Side-chain replacements in a minibinder for a YpoC family protein

The site on this YpoC family protein from Bacillales poses a problem of mixed chemistry. Its helices and loops place aromatic and aliphatic groups beside amides and charges of both signs, so a binder must cover nonpolar surface while accommodating polar neighbors. All structures here are computed, and every effect on binding is a prediction drawn from them.

Target sequence: MIAVNKQLISQIAVDDWYAKWDKLSSQIHEAHATRNGQAGQFMLEGIAHFIDFLCKASEIERYDAQQSYELLPLNSGERLAFVQGNPAQYASYRQLDELYKETKKRCARLRI

Starting binder, 64 residues: DRDDELFEELFEIIAEKVDDSDAVESARAILEADLSVEKKKMFFKYYAKKYGLEDELKEILEKL

This is the structural model for those sequences.
């Protein structure tokens, strides 16, 4: 299991990271509601931003789907693979939003 | 289709027992998505574990 660096998941760091997802998730929700074709584009940004945070906080260069991470919530490998393979699907957006929320909560627990 | 009916039963239990409307909407999105039986089963097992519903969903999941 790859450990998290607890100094890199401070409340300020996590809140700053999550704030970008708040903006992206609003754009993705609107894209699905209006069928404007932009959901996949914003989802790719959201996925990259999620993985970037994982890599920074775990002090690794590259995400490995076969690896276990202290930072990641339940079933994250399979869920993230589904999201990466289907970024334009509404179900993928819902799963990524859950991954963000779960990871934020998990960071709060890991800080103590 | 028998598998579709079983997934609808799984979803109905989640919708009844889980007091988180975002989670229920996410489960509905999985139910309605064009996914394999194995992928849907994985997600419903995840929801069962996350919300402590393993006992409630076990018999239905075993039929899939």
């Amino acid at each position: 299991m790859i450990a998290v660096n607890k100094q890199l998941i401070s409340q300020i760091a996590v809140d700053d990271w999550y704030a970008k997802w708040d903006k992206l998730s609003s754009q993705i929700h609107e894209a699905h509601a209006t069928r404007n074709g932009q959901a996949g584009q914003f989802m790719l940004e959201g996925i990259a931003h999620f993985i970037d945070f994982l890599c920074k906080a775990s002090e690794i260069e590259r995400y490995d789907a076969q690896q276990s991470y202290e930072l990641l919530p339940l079933n994250s490998g399979e869920r993230l693979a589904f999201v990466q393979g289907n970024p334009a699907q509404y179900a993928s957006y819902r799963q990524l939003d859950e991954l963000y929320k779960e990871t934020k909560k998990r960071c709060a627990r890991l800080r103590i | 289709d028998r598998d579709d009916e079983l997934f609808e039963e799984l979803f109905e239990i989640i919708a009844e027992k889980v007091d988180d409307s975002d989670a229920v909407e996410s489960a509905r999105a999985i139910l309605e998505a064009d996914l394999s039986v194995e992928k849907k089963k994985m997600f419903f097992k995840y929801y069962a574990k996350k919300y402590g519903l393993e006992d409630e969903l076990k018999e239905i999941l075993e039929k899939l």

The binder initially engages the site mainly through two helices. Its second helix faces target Tyr90, Ala91 and Arg94, while its third runs past target Leu74, Arg79, Phe82, Gln95, Glu98 and Glu102. Each mutant is made from, and compared with, the best design so far, called the incumbent.

After Y46F, the binder is predicted to bind far more tightly. Tyr46, in the binder's third helix, lies against target Leu74, Asn75 and Arg79 and hydrogen bonds to Arg79 and Glu102. Phenylalanine keeps the packing and gives up the hydrogen bonds. A plausible inference is that those bonds do not repay the cost of stripping water from the hydroxyl. This mutant becomes the incumbent.

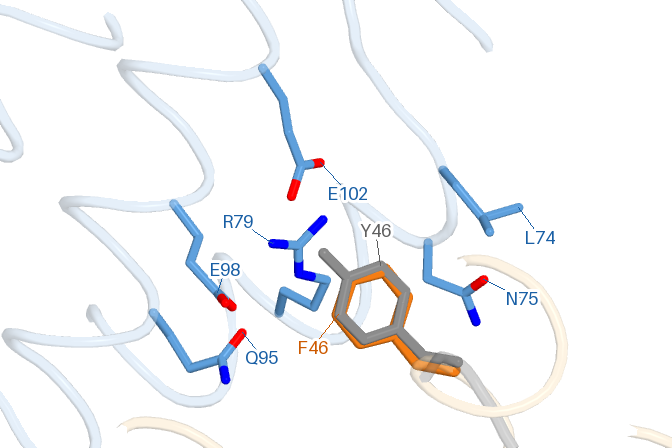
Y46F near target Leu74, Asn75, Arg79 and Glu102, with the old side chain in gray, the new one in orange and target residues in blue. Throughout, dashed lines are the polar contacts of just the one model drawn; only those that persist from model to model count as bonds in the text.

S26W is predicted to underperform the incumbent by a wide margin. Ser26, in the binder's second helix, hydrogen bonds to target Arg94. With tryptophan the binder adopts a different pose, in which the new ring meets target Gln84, Gly85 and Pro87. The original arrangement probably lacks room for so large a group.

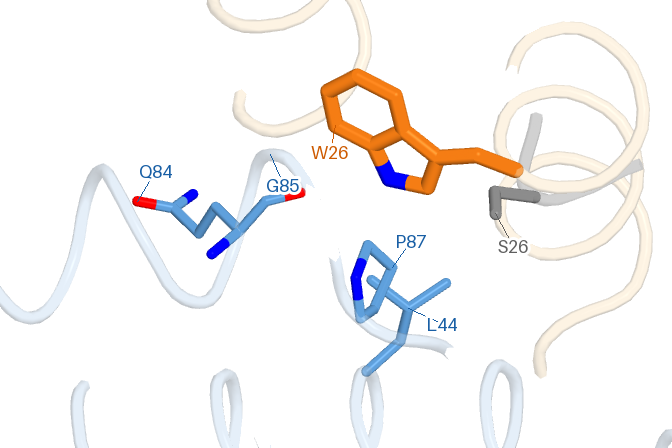
S26W with target Leu44, Gln84, Gly85 and Pro87, the old binder superimposed on the new pose.

The Y47M variant is expected to bind much less tightly than the incumbent. Binder Tyr47, in the third helix, rests against target Glu98 and hydrogen bonds to both it and Gln95. Methionine offers neither ring nor hydroxyl, and no reliable pose emerges, suggesting that one or both help seat the helix.

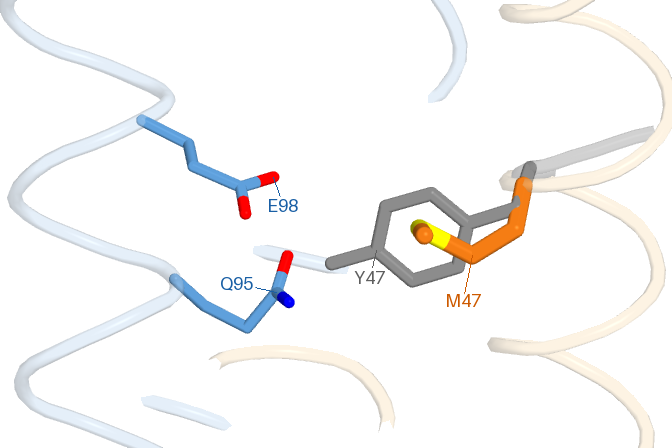
Y47M beside target Gln95 and Glu98.

Mutant K39Q+K63A is classed as neutral for predicted affinity. Neither lysine, in the binder's third and fourth helices respectively, makes a persistent target contact. Gln39 only grazes target Phe82, and Ala63 stays out of the interface. The incumbent is retained.

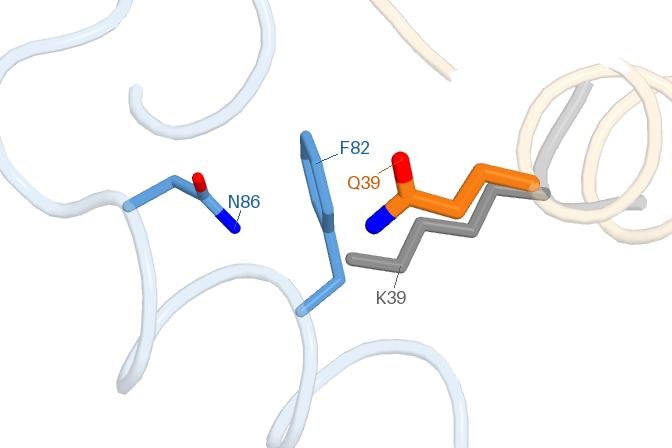
K39Q with target Phe82 and Asn86.

After K49H, predicted binding is far weaker. Lys49, in the binder's third helix, lies against target Leu74, and histidine does the same. The contacts do not explain the loss.

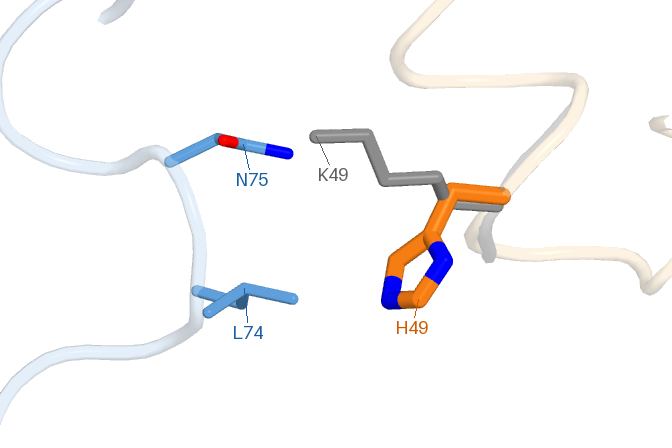
K49H beside target Leu74 and Asn75.

F46K is predicted to fall far short of the incumbent. Lysine still touches target Leu74 and Arg79 but loses the ring's contact with Asn75. It forms a salt bridge to target Glu98, and binder Glu25 gains one to Arg94, yet the new positive charge sits close to Arg79. Repulsion and the loss of a flat nonpolar surface probably outweigh the ion pairs.

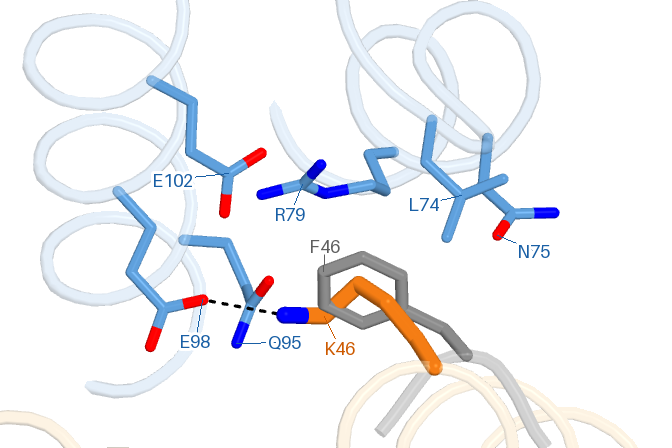
F46K among target Leu74, Asn75, Arg79, Gln95, Glu98 and Glu102.

The F43G variant is expected to bind about as well as the incumbent. Phe43, in the binder's third helix, contacts target Arg79, Phe82 and Gln95, whereas glycine merely brushes Phe82. In the binder's loop, Asp34 gains a backbone hydrogen bond to target Gln89, and Leu35 reaches Asn86 and Gln89. Meanwhile binder Asp22, Met42 and Phe46 lose their contacts with target Lys101, Glu78 and Leu74, respectively. Gains and losses may cancel, and the replacement is not kept.

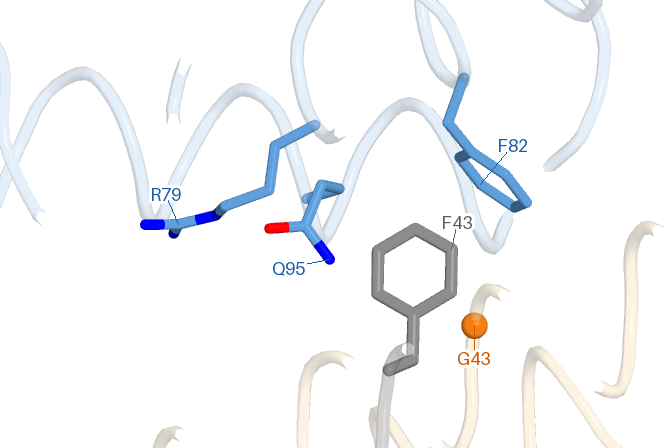
F43G with target Arg79, Phe82 and Gln95.

Mutant E25D+F43Y is classed as strongly reducing predicted affinity. Glu25, in the binder's second helix, hydrogen bonds to target Tyr90 and lies along Arg94. Aspartate shortens its reach, while tyrosine adds a hydroxyl to the ring that faces target Phe82. The complex has no dependable pose, and either replacement could be responsible.

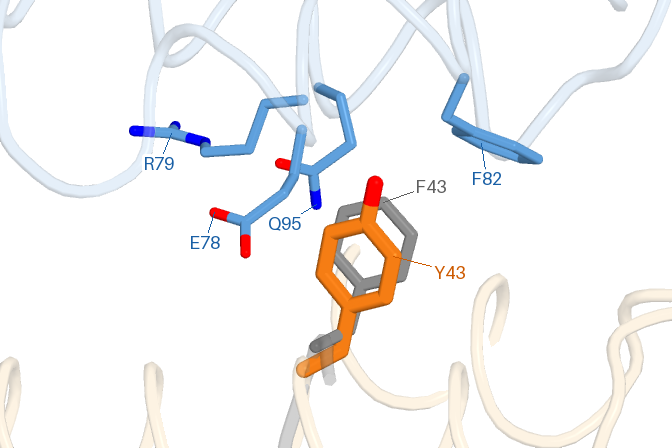
F43Y with target Glu78, Arg79, Phe82 and Gln95.

After K50H, the binder is predicted to bind much more loosely. Lys50, in its third helix, forms a salt bridge with target Glu102. Histidine is shorter and mostly uncharged at neutral pH, so it is unlikely to sustain that pairing, which may be why the binder's placement becomes uncertain.

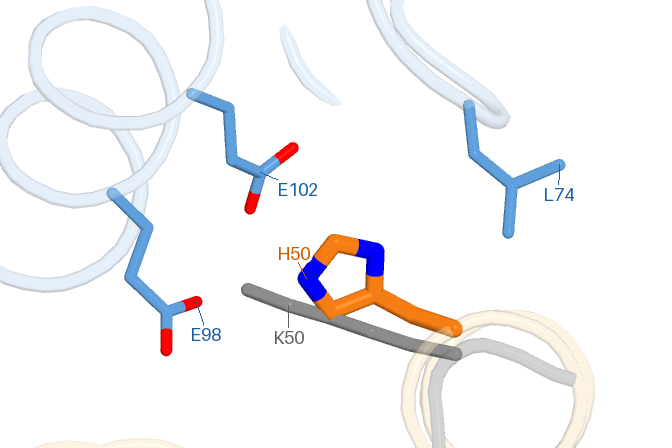
K50H with target Leu74, Glu98 and Glu102, the variant superimposed on the earlier design's pose.

F43H is predicted to perform far below the incumbent. A polar ring replaces the phenyl group that meets target Arg79, Phe82 and Gln95, and no convincing pose results. Since glycine is tolerated here, the likelier cause is the introduction of polar atoms beside Phe82 rather than the loss of phenylalanine.

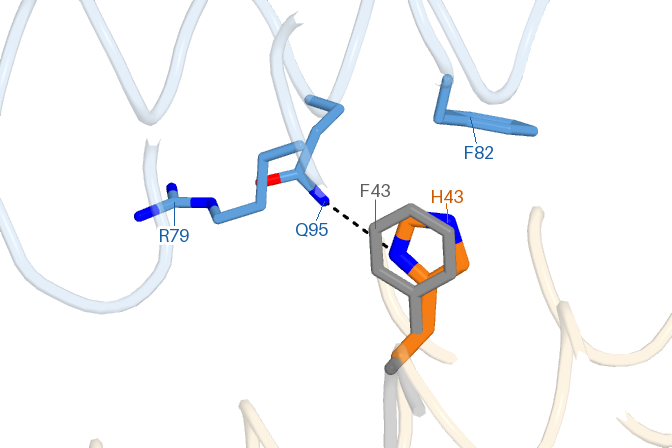
F43H beside target Arg79, Phe82 and Gln95.

The I30M variant is expected to bind less tightly than the incumbent. Ile30, in the binder's second helix, makes only glancing contact with target Phe82, Ala91 and Gln95. The mutant docks differently, with methionine against target Leu44. The compact, branched isoleucine may support the original fit better than a longer, flexible chain.

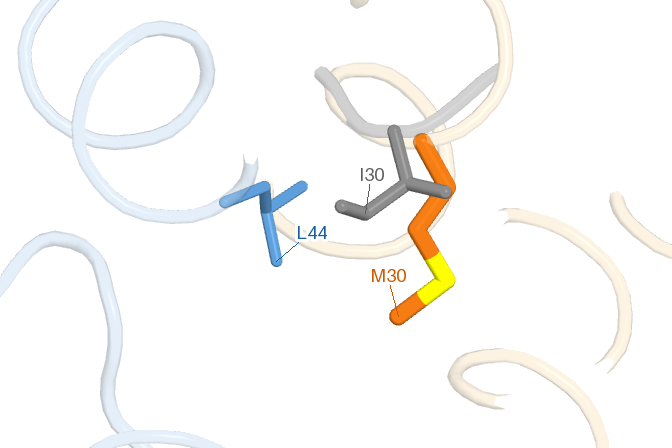
I30M with target Leu44, the old binder superimposed on the new pose.

Mutant K39Q+F43L is classed as enhancing predicted affinity. Leu43 keeps the contacts with target Phe82 and Gln95 but not Arg79, and Gln39 lightly touches Phe82 and Asn86. Binder Met42 now also reaches Phe82, and the Asp34 backbone hydrogen bonds to target Gln89, although binder Lys49 leaves Leu74. A smaller nonpolar side chain may let the binder settle around Phe82. The earlier neutral mutant containing K39Q hints that leucine matters more, but neither replacement is tested alone. Both are carried into the new incumbent.

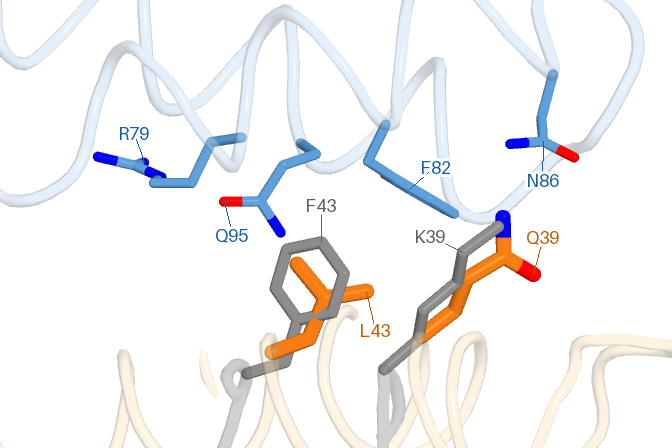
K39Q+F43L with target Arg79, Phe82, Asn86 and Gln95.

After F46Y, predicted binding is far looser. The restored tyrosine keeps the packing against target Leu74, Asn75 and Arg79 and adds hydrogen bonds to Arg79, Glu98 and Glu102. Phenylalanine is thus preferred in two backgrounds, supporting the inference that this hydroxyl costs more than its bonds return.

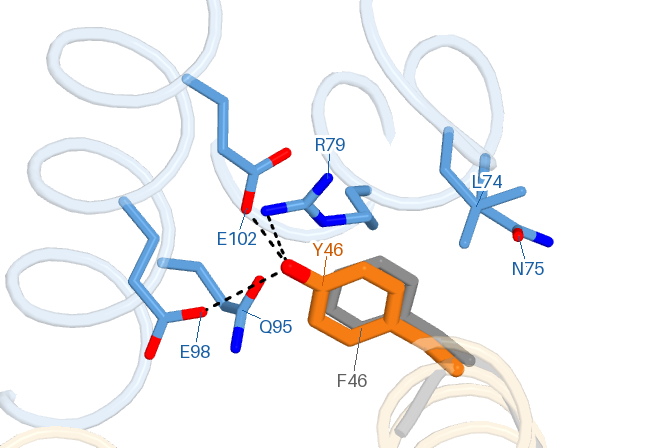
F46Y among target Leu74, Asn75, Arg79, Gln95, Glu98 and Glu102.

The pair D34S+L43V is predicted to underperform the incumbent severely. The binder moves to another pose. Its residue 34 trades the backbone hydrogen bond to target Gln89 for bonds to Asp52 and contact with Cys55, while residue 43 leaves target Phe82 and Gln95 for Leu44. The effects of the two replacements cannot be separated.

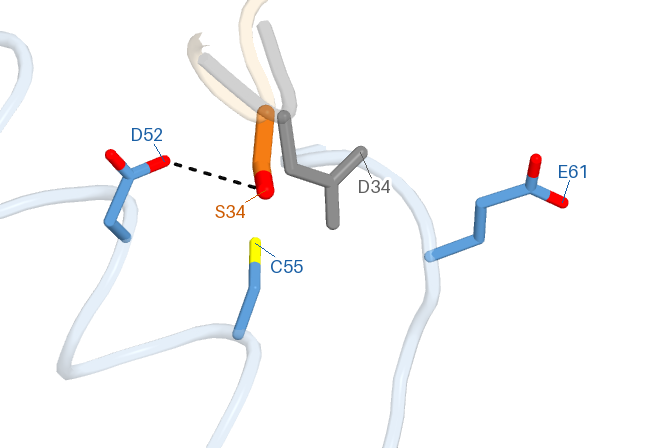
D34S with target Asp52, Cys55 and Glu61, the old binder superimposed on the new pose.

The S21P+K63A variant is expected to bind about as tightly as the incumbent. These positions, in the binder's second and fourth helices, have no lasting target contact before or after replacement. The pair is not adopted.

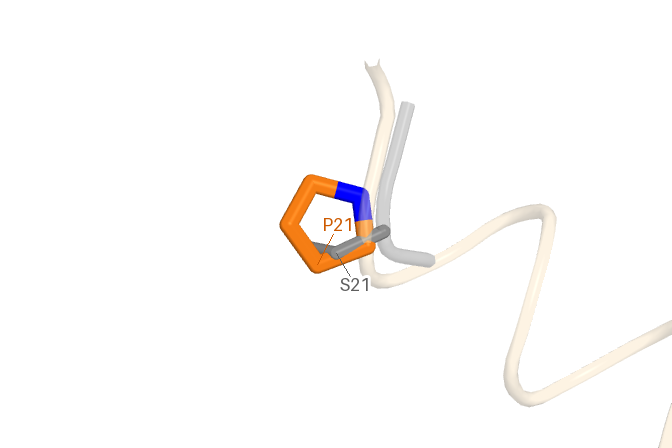
S21P, with no target residue near enough to be drawn.

Mutant K45R is classed as leaving predicted affinity essentially unchanged. Arginine preserves the charge at this position in the binder's third helix and, like lysine, does not engage the target consistently. Binder Lys49 regains contact with target Leu74 without evident benefit, and the incumbent stands.

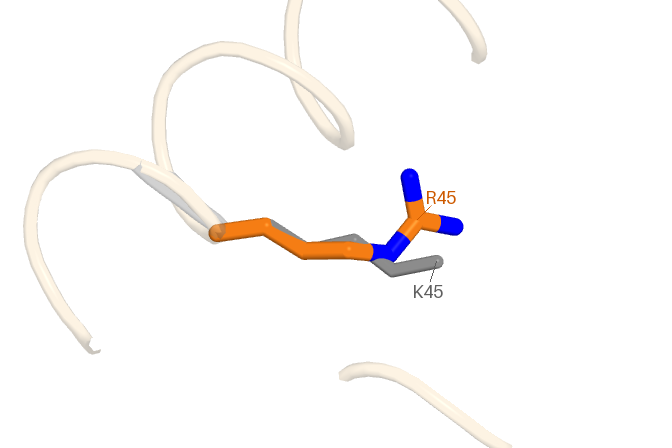
K45R, with no target residue close enough to be shown.

The best design overall is K39Q+F43L+Y46F. Its interface is modeled with confidence, and it is predicted to bind far more tightly than the starting binder.

Final sequence: DRDDELFEELFEIIAEKVDDSDAVESARAILEADLSVEQKKMLFKFYAKKYGLEDELKEILEKL

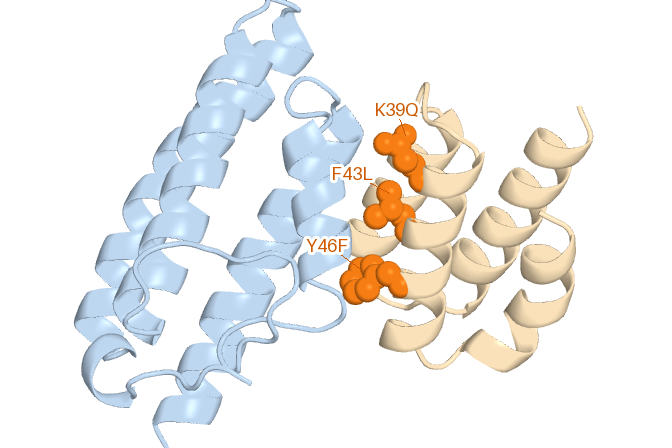
The final complex, with the target in pale blue, the binder in pale orange and side chains that differ from the start as orange spheres.

The predictions favor nonpolar side chains at two points on the binder's third helix: phenylalanine at 46 against target Leu74, Asn75 and Arg79, and leucine at 43, accompanied by Gln39, against target Phe82 and Gln95. Binder Leu35 and Met42 also cover Phe82, and Ala29 meets target Tyr90 and Ala91, though these three are never varied.

Elsewhere the predictions favor specific polar partners: binder Tyr47 for target Gln95 and Glu98, Lys50 for Glu102, and a small Ser26 for Arg94 and Glu98. Binder Asp22, also unvaried, pairs with target Arg94 and Lys101, and the Asp34 backbone bonds to Gln89. The models disfavor a hydroxyl or positive charge at binder position 46, great bulk at 26, methionine at 30 or 47, and histidine at 43, 49 or 50. An added hydrogen bond or salt bridge is not in itself a sign of tighter predicted binding at this site.